# Editing a minibinder against a DUF4426 protein

The target is a DUF4426 domain-containing protein from Idiomarinaceae.

Target sequence: MNILKGLALTVICAGTMLLSTSTSAQETGQEQVQGGQYQNFGNWQVHYSAFPSTMLQPEVATRYNIRRSNARGLVNISVLDTAREDNPAQRVAIQGYALNSLGQRINLQFRRFVEEPAIYYISEVGHDNDDRLRFFITITQGDRNEELRFTHTFYR

Starting binder sequence: MIVEYEFEIPVGKGVLVFLLPRLEELKSRSNKSVRFRIRVEKEGNNYIVNVTIEYEEEIDEELREYIEDVLRILFQFAGSVRIRRRR

Here is the predicted structure of the unmutated complex.
């Protein structure tokens, strides 16, 4: 089930409910919504997302040597340094695993991709249909060690 | 009705390569019932992705679900989203 309850969009506006459930009104509405998933660890802004491998077009999946499958998801991570101008992406070491709804451990293997100015990390993760996965990811750079945890449900 | 989405995506985040082909596919699905306009610009340290959806008529369930899927993915990748609706 989508946490947005049938809306494709997250709407966070105190006045939106008062305006109408009808979108045919003449009124101009503007909303700003916090997107994306990221967590701050001091000066690190760690962006993370999980999505089905079938979201990739076949050509893109082939180029990245990713198998498209209804039983395979992708986890994408980027680390940005907010203490420096232009929040440059960081080279880091990433390790982790997921636990499925049965408590089974699924090890993650992150590959690094560098497309200046971007640096991002992708791991495949196997899943069953409608499986709620809990991710436990450790990000290190030198002596620095940060733990990212999040949950994602893959639907087929 | 016209709905305009503006997604801000940090340039250091490497998601745009995954999104562009899906955005091109969405644009190609414009028809008499719905038109799509898409712009991608770099502003400072962000890519600004503008998706405009102009609804002329009711669209079928499959196309509606496809639009929702693409938007959901964009929401996952963006740092912030601005939404504007007008007649």
């Amino acid at each position: 089930m989508n946490i947005l309850k049938g809306l494709a969009l997250t709407v966070i506006c105190a006045g939106t409910m008062l305006l109408s459930t009808s979108t045919s009104a003449q009124e101009t509405g503007q909303e700003q919504v916090q997107g994306g998933q990221y967590q701050n660890f001091g000066n690190w802004q760690v962006h993370y997302s999980a999505f089905p491998s079938t979201m990739l077009q076949p050509e893109v999946a082939t180029r990245y040597n990713i198998r498209r499958s209804n039983a395979r998801g992708l986890v994408n991570i980027s680390v940005l340094d907010t203490a420096r101008e232009d929040n440059p992406a960081q080279r880091v070491a990433i390790q982790g695993y997921a636990l499925n709804s049965l408590g089974q451990r699924i090890n993650l293997q992150f590959r690094r991709f560098v497309e200046e100015p971007a640096i991002y990390y992708i791991s495949e993760v196997g899943h069953d249909n409608d499986d709620r996965l809990r991710f436990f990811i450790t990000i290190t750079q030198g002596d620095r060690n940060e733990e990212l945890r999040f949950t994602h449900t893959f639907y087929r | 009705m016209i709905v305009e989405y503006e997604f801000e995506i940090p340039v250091g985040k490497g998601v745009l390569v995954f999104l562009l082909p899906r955005l091109e596919e969405l644009k190609s699905r414009s028809n008499k019932s719905v038109r799509f306009r898409i712009r991608v610009e770099k502003e400072g340290n962000n890519y600004i992705v503008n998706v405009t959806i102009e609804y002329e008529e009711e669209i079928d369930e499959e196309l509606r679900e496809y639009i929702e899927d693409v938007l959901r993915i964009l929401f996952q990748f963006a740092g912030s989203v601005r939404i504007r609706r007008r007649r």

All structures here are computer models, and the effects on binding are predicted from them, not measured.

## Round 1

For F75R, the predicted affinity reads about level with the starting design, which remains the baseline. In the binder's second helix, F75 packs against target V33 and makes a backbone hydrogen bond with target G36. Arginine keeps both contacts, touches target G35 and hydrogen-bonds to the backbone of target Q34. Its long stem can apparently stand in for the aromatic ring, with no clear profit.

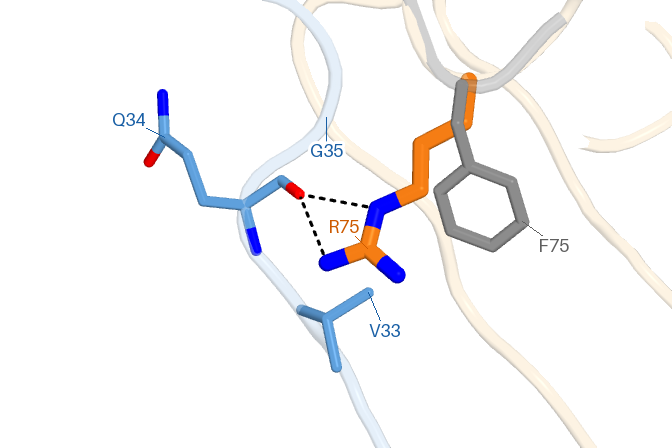
F75R beside target V33, Q34 and G35, with the old binder laid onto the new pose, the old side chain gray, the new one orange and target residues blue. Each close-up shows one of several predicted models, with close polar atoms joined by dashes; the text counts only contacts that most of the models share.

## Round 2

Carrying I73L, Q76R, R85K and R87M, the modelled complex appears far less stable than the baseline. In the second helix, L73 still meets target M55, but R76 trades a hydrogen bond to the backbone of target A50 for one to target H152. In the last strand, K85 keeps its backbone pairing but loses the salt bridge to target E31, while terminal M87 finds no lasting partner. The binder shifts, and its F77 leaves target M55. Any of these losses could contribute.

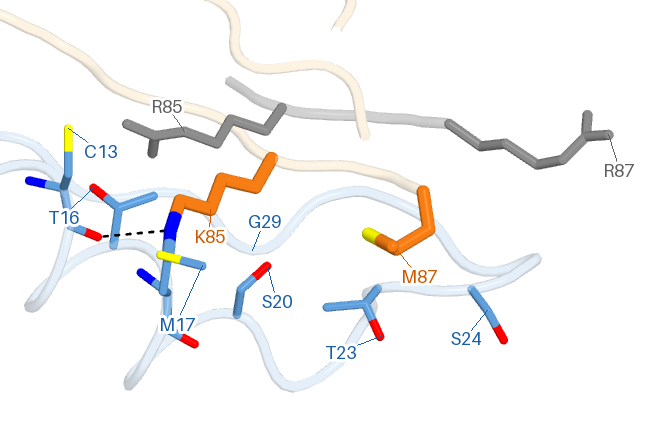
R85K and R87M, with target residues including M17, S20, S24 and G29.

## Round 3

If the binder takes on G12P and K13I, its engagement with the target is predicted to be severely impaired. Both sit in the loop before the first helix, where G12 pairs its backbone with target I119, and K13 lies against and hydrogen-bonds to target H47. Proline restricts the backbone, and isoleucine removes a polar tip. The variant has no reliable pose, so contacts cannot explain the result.

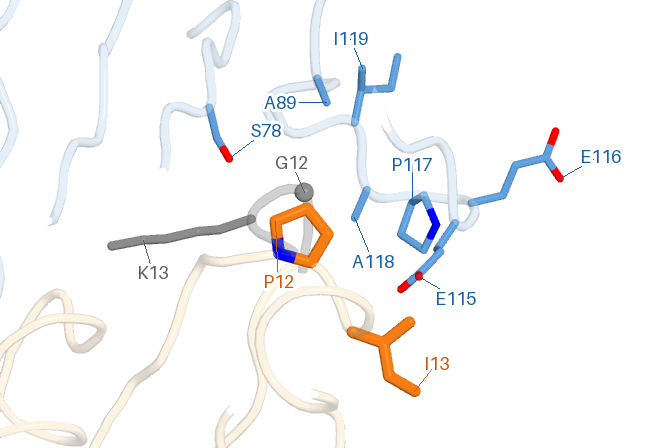
G12P and K13I laid onto the earlier pose, near target S78, A89, P117 and I119.

## Round 4

The Q76E variant's computed affinity seems about the same as the baseline's, and the edit is set aside. Glutamate lacks glutamine's hydrogen-bond donor, and the bond to the backbone of target A50 disappears. As the pose adjusts, binder R22 reaches target Q57 and binder R82 hydrogen-bonds to target Q30, which may offset the loss.

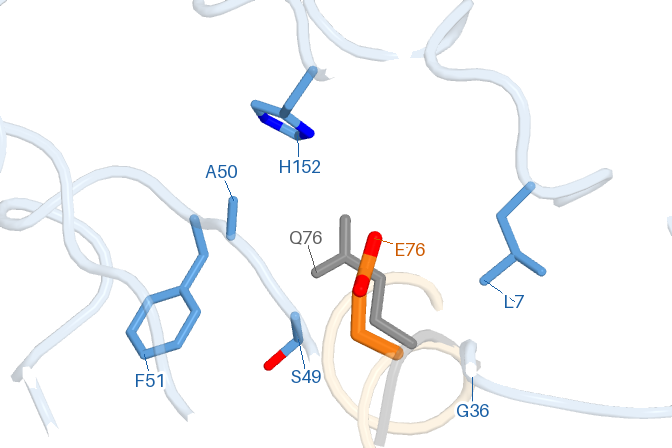
Q76E near target G36, S49, A50 and F51.

## Round 5

For R22Y with N45R, the predicted affinity goes down. In the first helix, R22 hydrogen-bonds to the backbones of target T54 and M55, whereas tyrosine engages target M55, L56 and Q57. In a binder loop, R45 exchanges asparagine's hydrogen bond to target D86 for one to target N87. These contacts look reasonable locally, but the binder moves, its E25 releasing target Q57 and its F77 leaving target M55. The losses elsewhere may outweigh the gains.

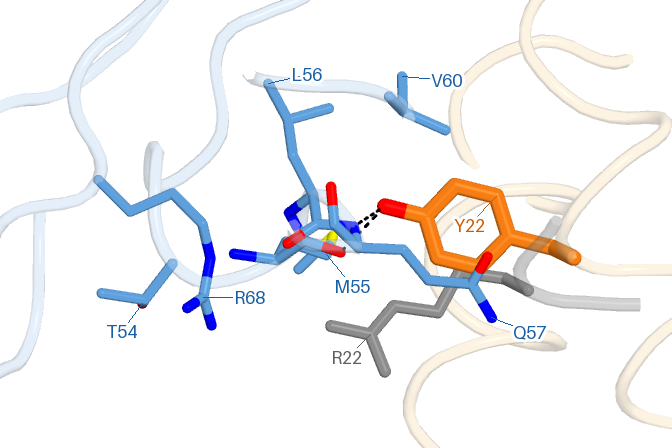
R22Y beside target T54, M55, L56 and Q57.

## Round 6

With E25R, F75L, A78M and R87H, the complex is modelled as much less stable than the baseline. Binder E25 normally hydrogen-bonds to target Q57, binder F75 and A78 both make backbone bonds with target G36, and R87 only grazes the target. Methionine might crowd the close backbone approach at position 78, but without a trustworthy pose that remains a guess.

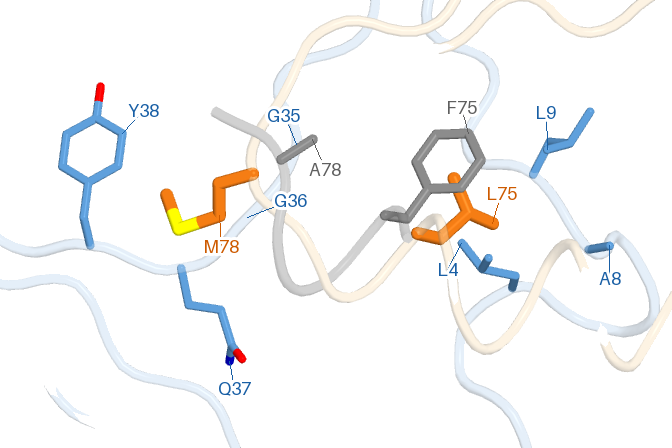
F75L and A78M laid onto the earlier pose, near target G35, G36, Q37 and Y38.

## Round 7

If the binder takes on G12P and V70I, its engagement is predicted to be greatly enhanced, and this variant becomes the baseline. P12 keeps glycine's backbone bond to target I119 and adds packing against target A89. In the second helix, neither V70 nor I70 holds a steady target contact.

The binder resettles, bringing its K13 onto target S78, its L19 onto target M55 and its I73 onto target F51. Some contacts go, including that of binder V17 with target Y64. Proline may steady the loop while isoleucine adjusts the binder's own packing, but their contributions cannot be separated. The result does show that round 3 did not rule out proline here.

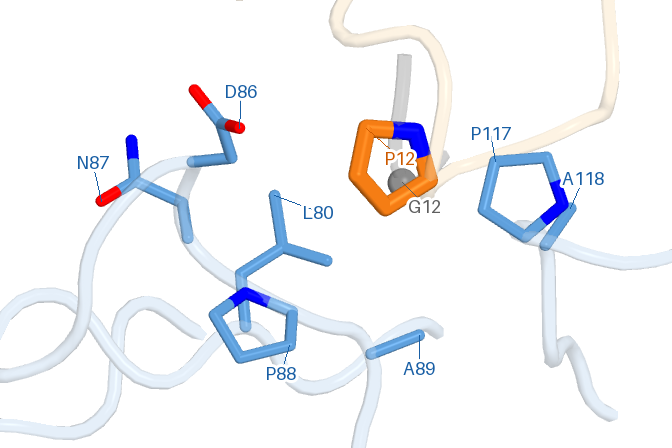
G12P near target L80, A89, P117 and A118.

## Round 8

On the new baseline, the Q76E variant's computed affinity seems lower. Here Q76 packs against target Q37 and S49 as well as bonding to the backbone of target A50. Glutamate makes only a hydrogen bond to target Q37, the binder's last strand changes its backbone pairing, and binder L19 leaves target M55. The same edit is neutral in round 4, so glutamine probably matters more once it is better seated.

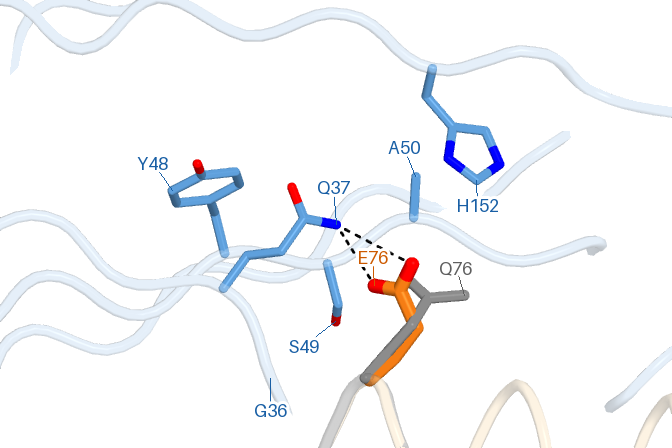
Q76E near target Q37, S49 and A50, with the old binder laid onto the new pose.

## Round 9

For E25Q with R85H, the predicted affinity drops sharply. Q25 hydrogen-bonds to target Q57, which E25 only brushes in the baseline. H85 touches target L4, and the backbone bond at this position moves from target Q30 to G29. As in round 8, the last strand changes partners and binder L19 loses target M55. That shared rearrangement may be costly, though it does not explain why this drop is larger.

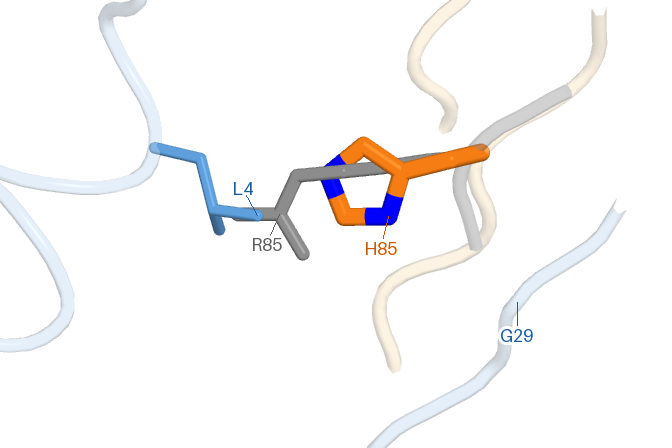
R85H beside target L4 and G29, with the old binder laid onto the new pose.

## Round 10

Carrying P12D, L19F, E25L and R87H, the modelled complex looks far less stable than the baseline. Binder P12 and L19 normally rest against target A89 and M55 respectively, while binder E25 and R87 make only glancing contact. Aspartate brings charge to a nonpolar contact, and phenylalanine may be too bulky beside the methionine. No dependable pose emerges to test either idea.

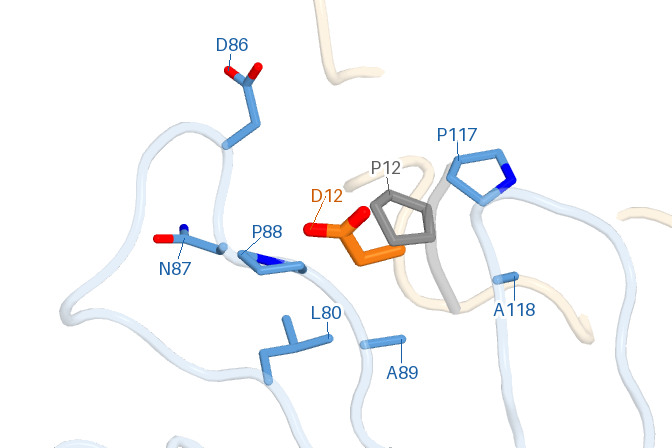
P12D near target L80, D86, A89 and P117.

## Round 11

If the binder adopts V11T, F18Q, R22H and V81K, its engagement is expected to suffer badly. In the baseline, binder V11 meets target P117, F18 nestles among target L56, V60, Y64, Y120 and I122, R22 bonds to target T54 and M55, and V81 pairs with the backbone of target Q34. Putting polar glutamine into that hydrophobic patch is a plausible cause, but the variant cannot be placed reliably and the other edits remain suspects.

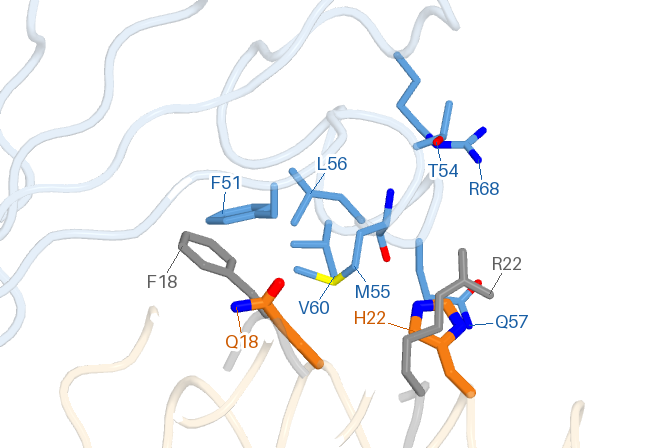
F18Q and R22H laid onto the earlier pose, near target T54, M55, L56 and V60.

## Round 12

The variant with P10E, Q76V, F77Y and V81E seemingly has a far lower computed affinity than the baseline. Binder P10, in the first strand, normally packs against target H47 and L80, and binder F77 against target S49 and F51. The edits add a charge and a hydroxyl at these sites, remove the Q76 amide and put another charge on the last strand. With the pose uncertain, the cause is unresolved.

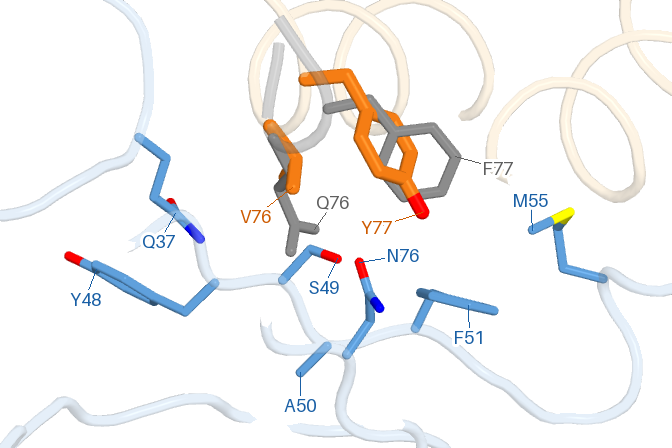
Q76V and F77Y laid onto the earlier pose, near target Q37, S49, A50 and F51.

## Round 13

For V15A with Q76P, the predicted affinity falls steeply. In the first helix, alanine hardly reaches target N76, which valine packs against. P76 loses the bond to target A50, and because proline has no backbone NH, it may also distort the second helix. The pose changes, and binder P10, V11 and P12 lose their packing against target L80, P117 and A89 respectively.

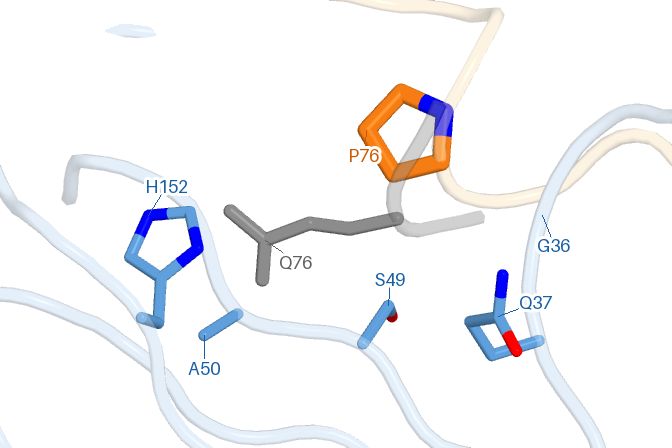
Q76P near target G36, Q37, S49 and A50.

## Round 14

With F18I, F75L, V81F and R82Y, the modelled complex appears much less stable than the baseline. I18 touches target F51 and L56 but gives up target V60, Y64, Y120 and I122. L75 and F81 find contacts near the target's N-terminus, and Y82 replaces a salt bridge to target E31 with contacts to target Q30. The binder shifts, and its P10, V11 and P12 lose the same packing as in round 13. The new contacts apparently do not repay these losses.

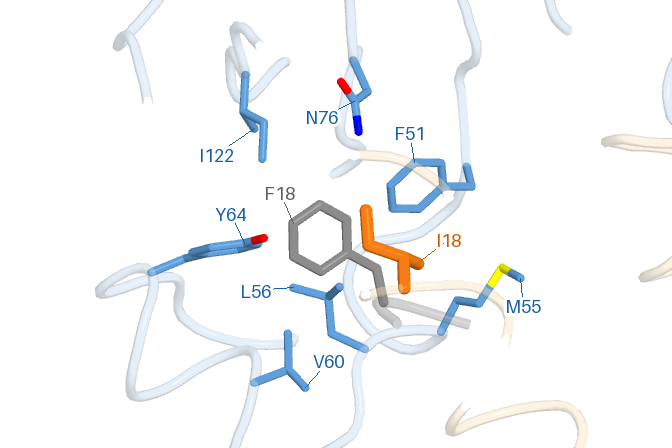
F18I among target F51, L56, V60, Y64 and I122.

## Round 15

If the binder takes on V15I, F18L, D69E and I73V, its engagement is predicted to be enhanced, and all four edits join the baseline. L18 keeps target L56, V60 and Y64, while the larger I15 takes over target Y120 and I122 and still touches target N76. In the second helix, the longer E69 reaches target M55, where aspartate had no steady contact, and V73 retains target F51 and M55.

No edit is isolated, but positions 15 and 18 seem to compensate for each other. They sit about a helical turn apart, so one can grow as the other shrinks and keep the hydrophobic patch covered.

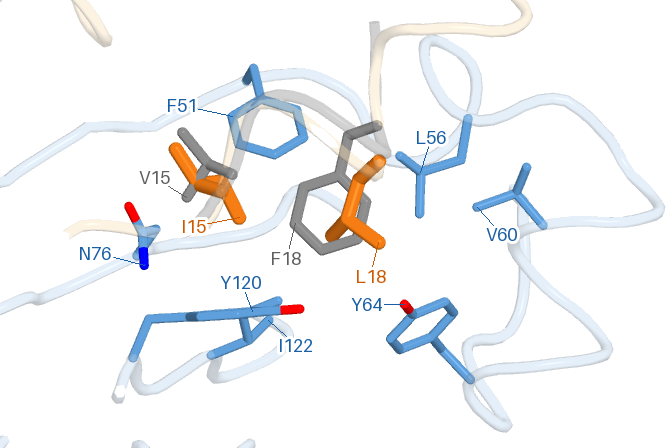
F18L and V15I among target L56, V60, Y64, N76, Y120 and I122.

## Round 16

The K13I variant's computed affinity seems higher than the baseline's, and the edit is carried forward. Isoleucine keeps lysine's packing against target H47 and S78 and its backbone hydrogen bond to S78, and adds target L80. Nearby, binder P12 gains target L80, I15 gains target F51 and L18 gains target Y120.

Here the credit belongs to a single edit, probably because a branched nonpolar side chain suits the surface beside target L80 better than a flexible, charged one. P12 and I13 are also the pair from round 3, so their effect depends on the rest of the binder.

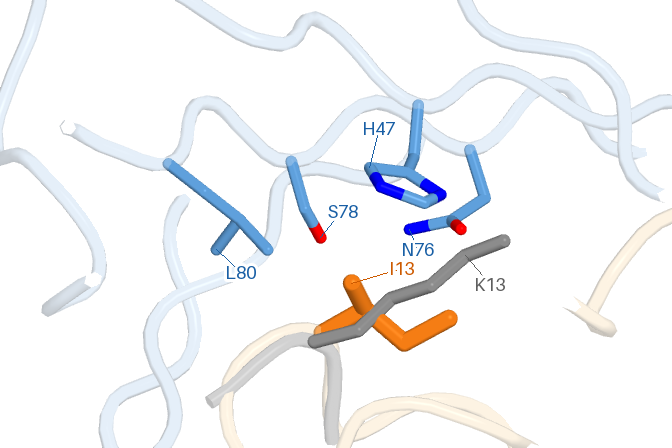
K13I beside target H47, N76, S78 and L80.

## Round 17

For I15L, R22F, F77M and R82Y, the predicted affinity is far down, and the baseline stands. Leucine reshapes a side chain fitted against target F51, N76, Y120 and I122. Phenylalanine cannot supply arginine's side-chain hydrogen bonds to target T54 and M55, and methionine replaces the ring lying on target S49 and F51. Binder R82 has little contact to lose. No convincing pose forms, so these possibilities cannot be ranked.

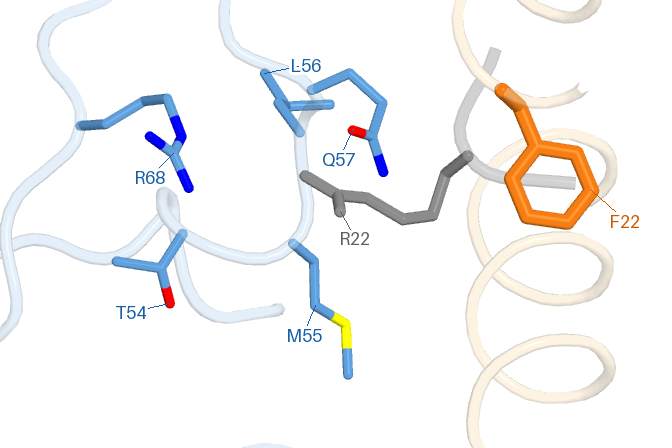
R22F near target T54, M55, Q57 and R68.

## What the predictions favor

The best design comes from round 16 and is predicted to bind far better than the start. It carries G12P, K13I, V15I, F18L, D69E, V70I and I73V, and its interface is modelled with confidence.

Final binder sequence: MIVEYEFEIPVPIGILVLLLPRLEELKSRSNKSVRFRIRVEKEGNNYIVNVTIEYEEEIDEELREYIEEILRVLFQFAGSVRIRRRR

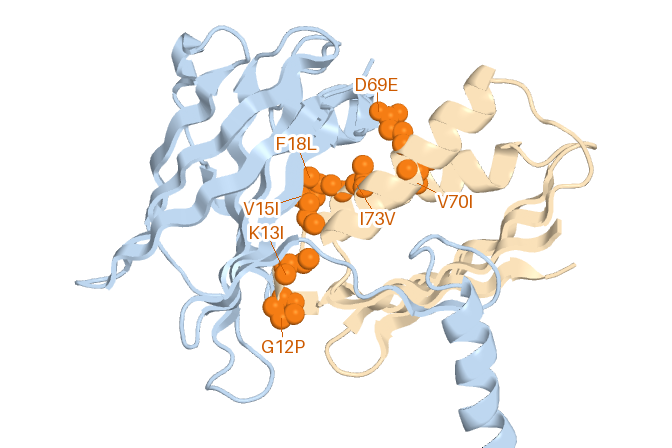
The final complex, with the target pale blue, the binder pale orange and the side chains that differ from the start as orange spheres.

The predictions favor a nonpolar stretch at binder positions 10 to 13, with proline at 12 and isoleucine at 13 in this setting. It covers target H47, L80, A89 and P117 while its backbone bonds to target S78 and I119. In the first helix, they favor hydrophobic side chains at 15 and 18, sized together to cover target F51, L56, V60, Y64, Y120 and I122.

Target M55 is a hub, surrounded by binder L19, I70 and V73 and the long side chains of R22 and E69, with binder F77 alongside on target S49 and F51. The preferred designs also keep the hydrogen-bond donors R22 and Q76 facing the target's backbone. The binder's last strand pairs with the target in earlier models but is not among the final design's main contacts.

The predictions argue against glutamate at 76 once glutamine is well seated. More tentatively, because these edits come in groups, they argue against charge at 10 or 12, a very small side chain at 15, a polar one at 18, aromatic replacements for R22 and proline at 76. Above all, they disfavor new peripheral contacts that come at the expense of the central hydrophobic packing.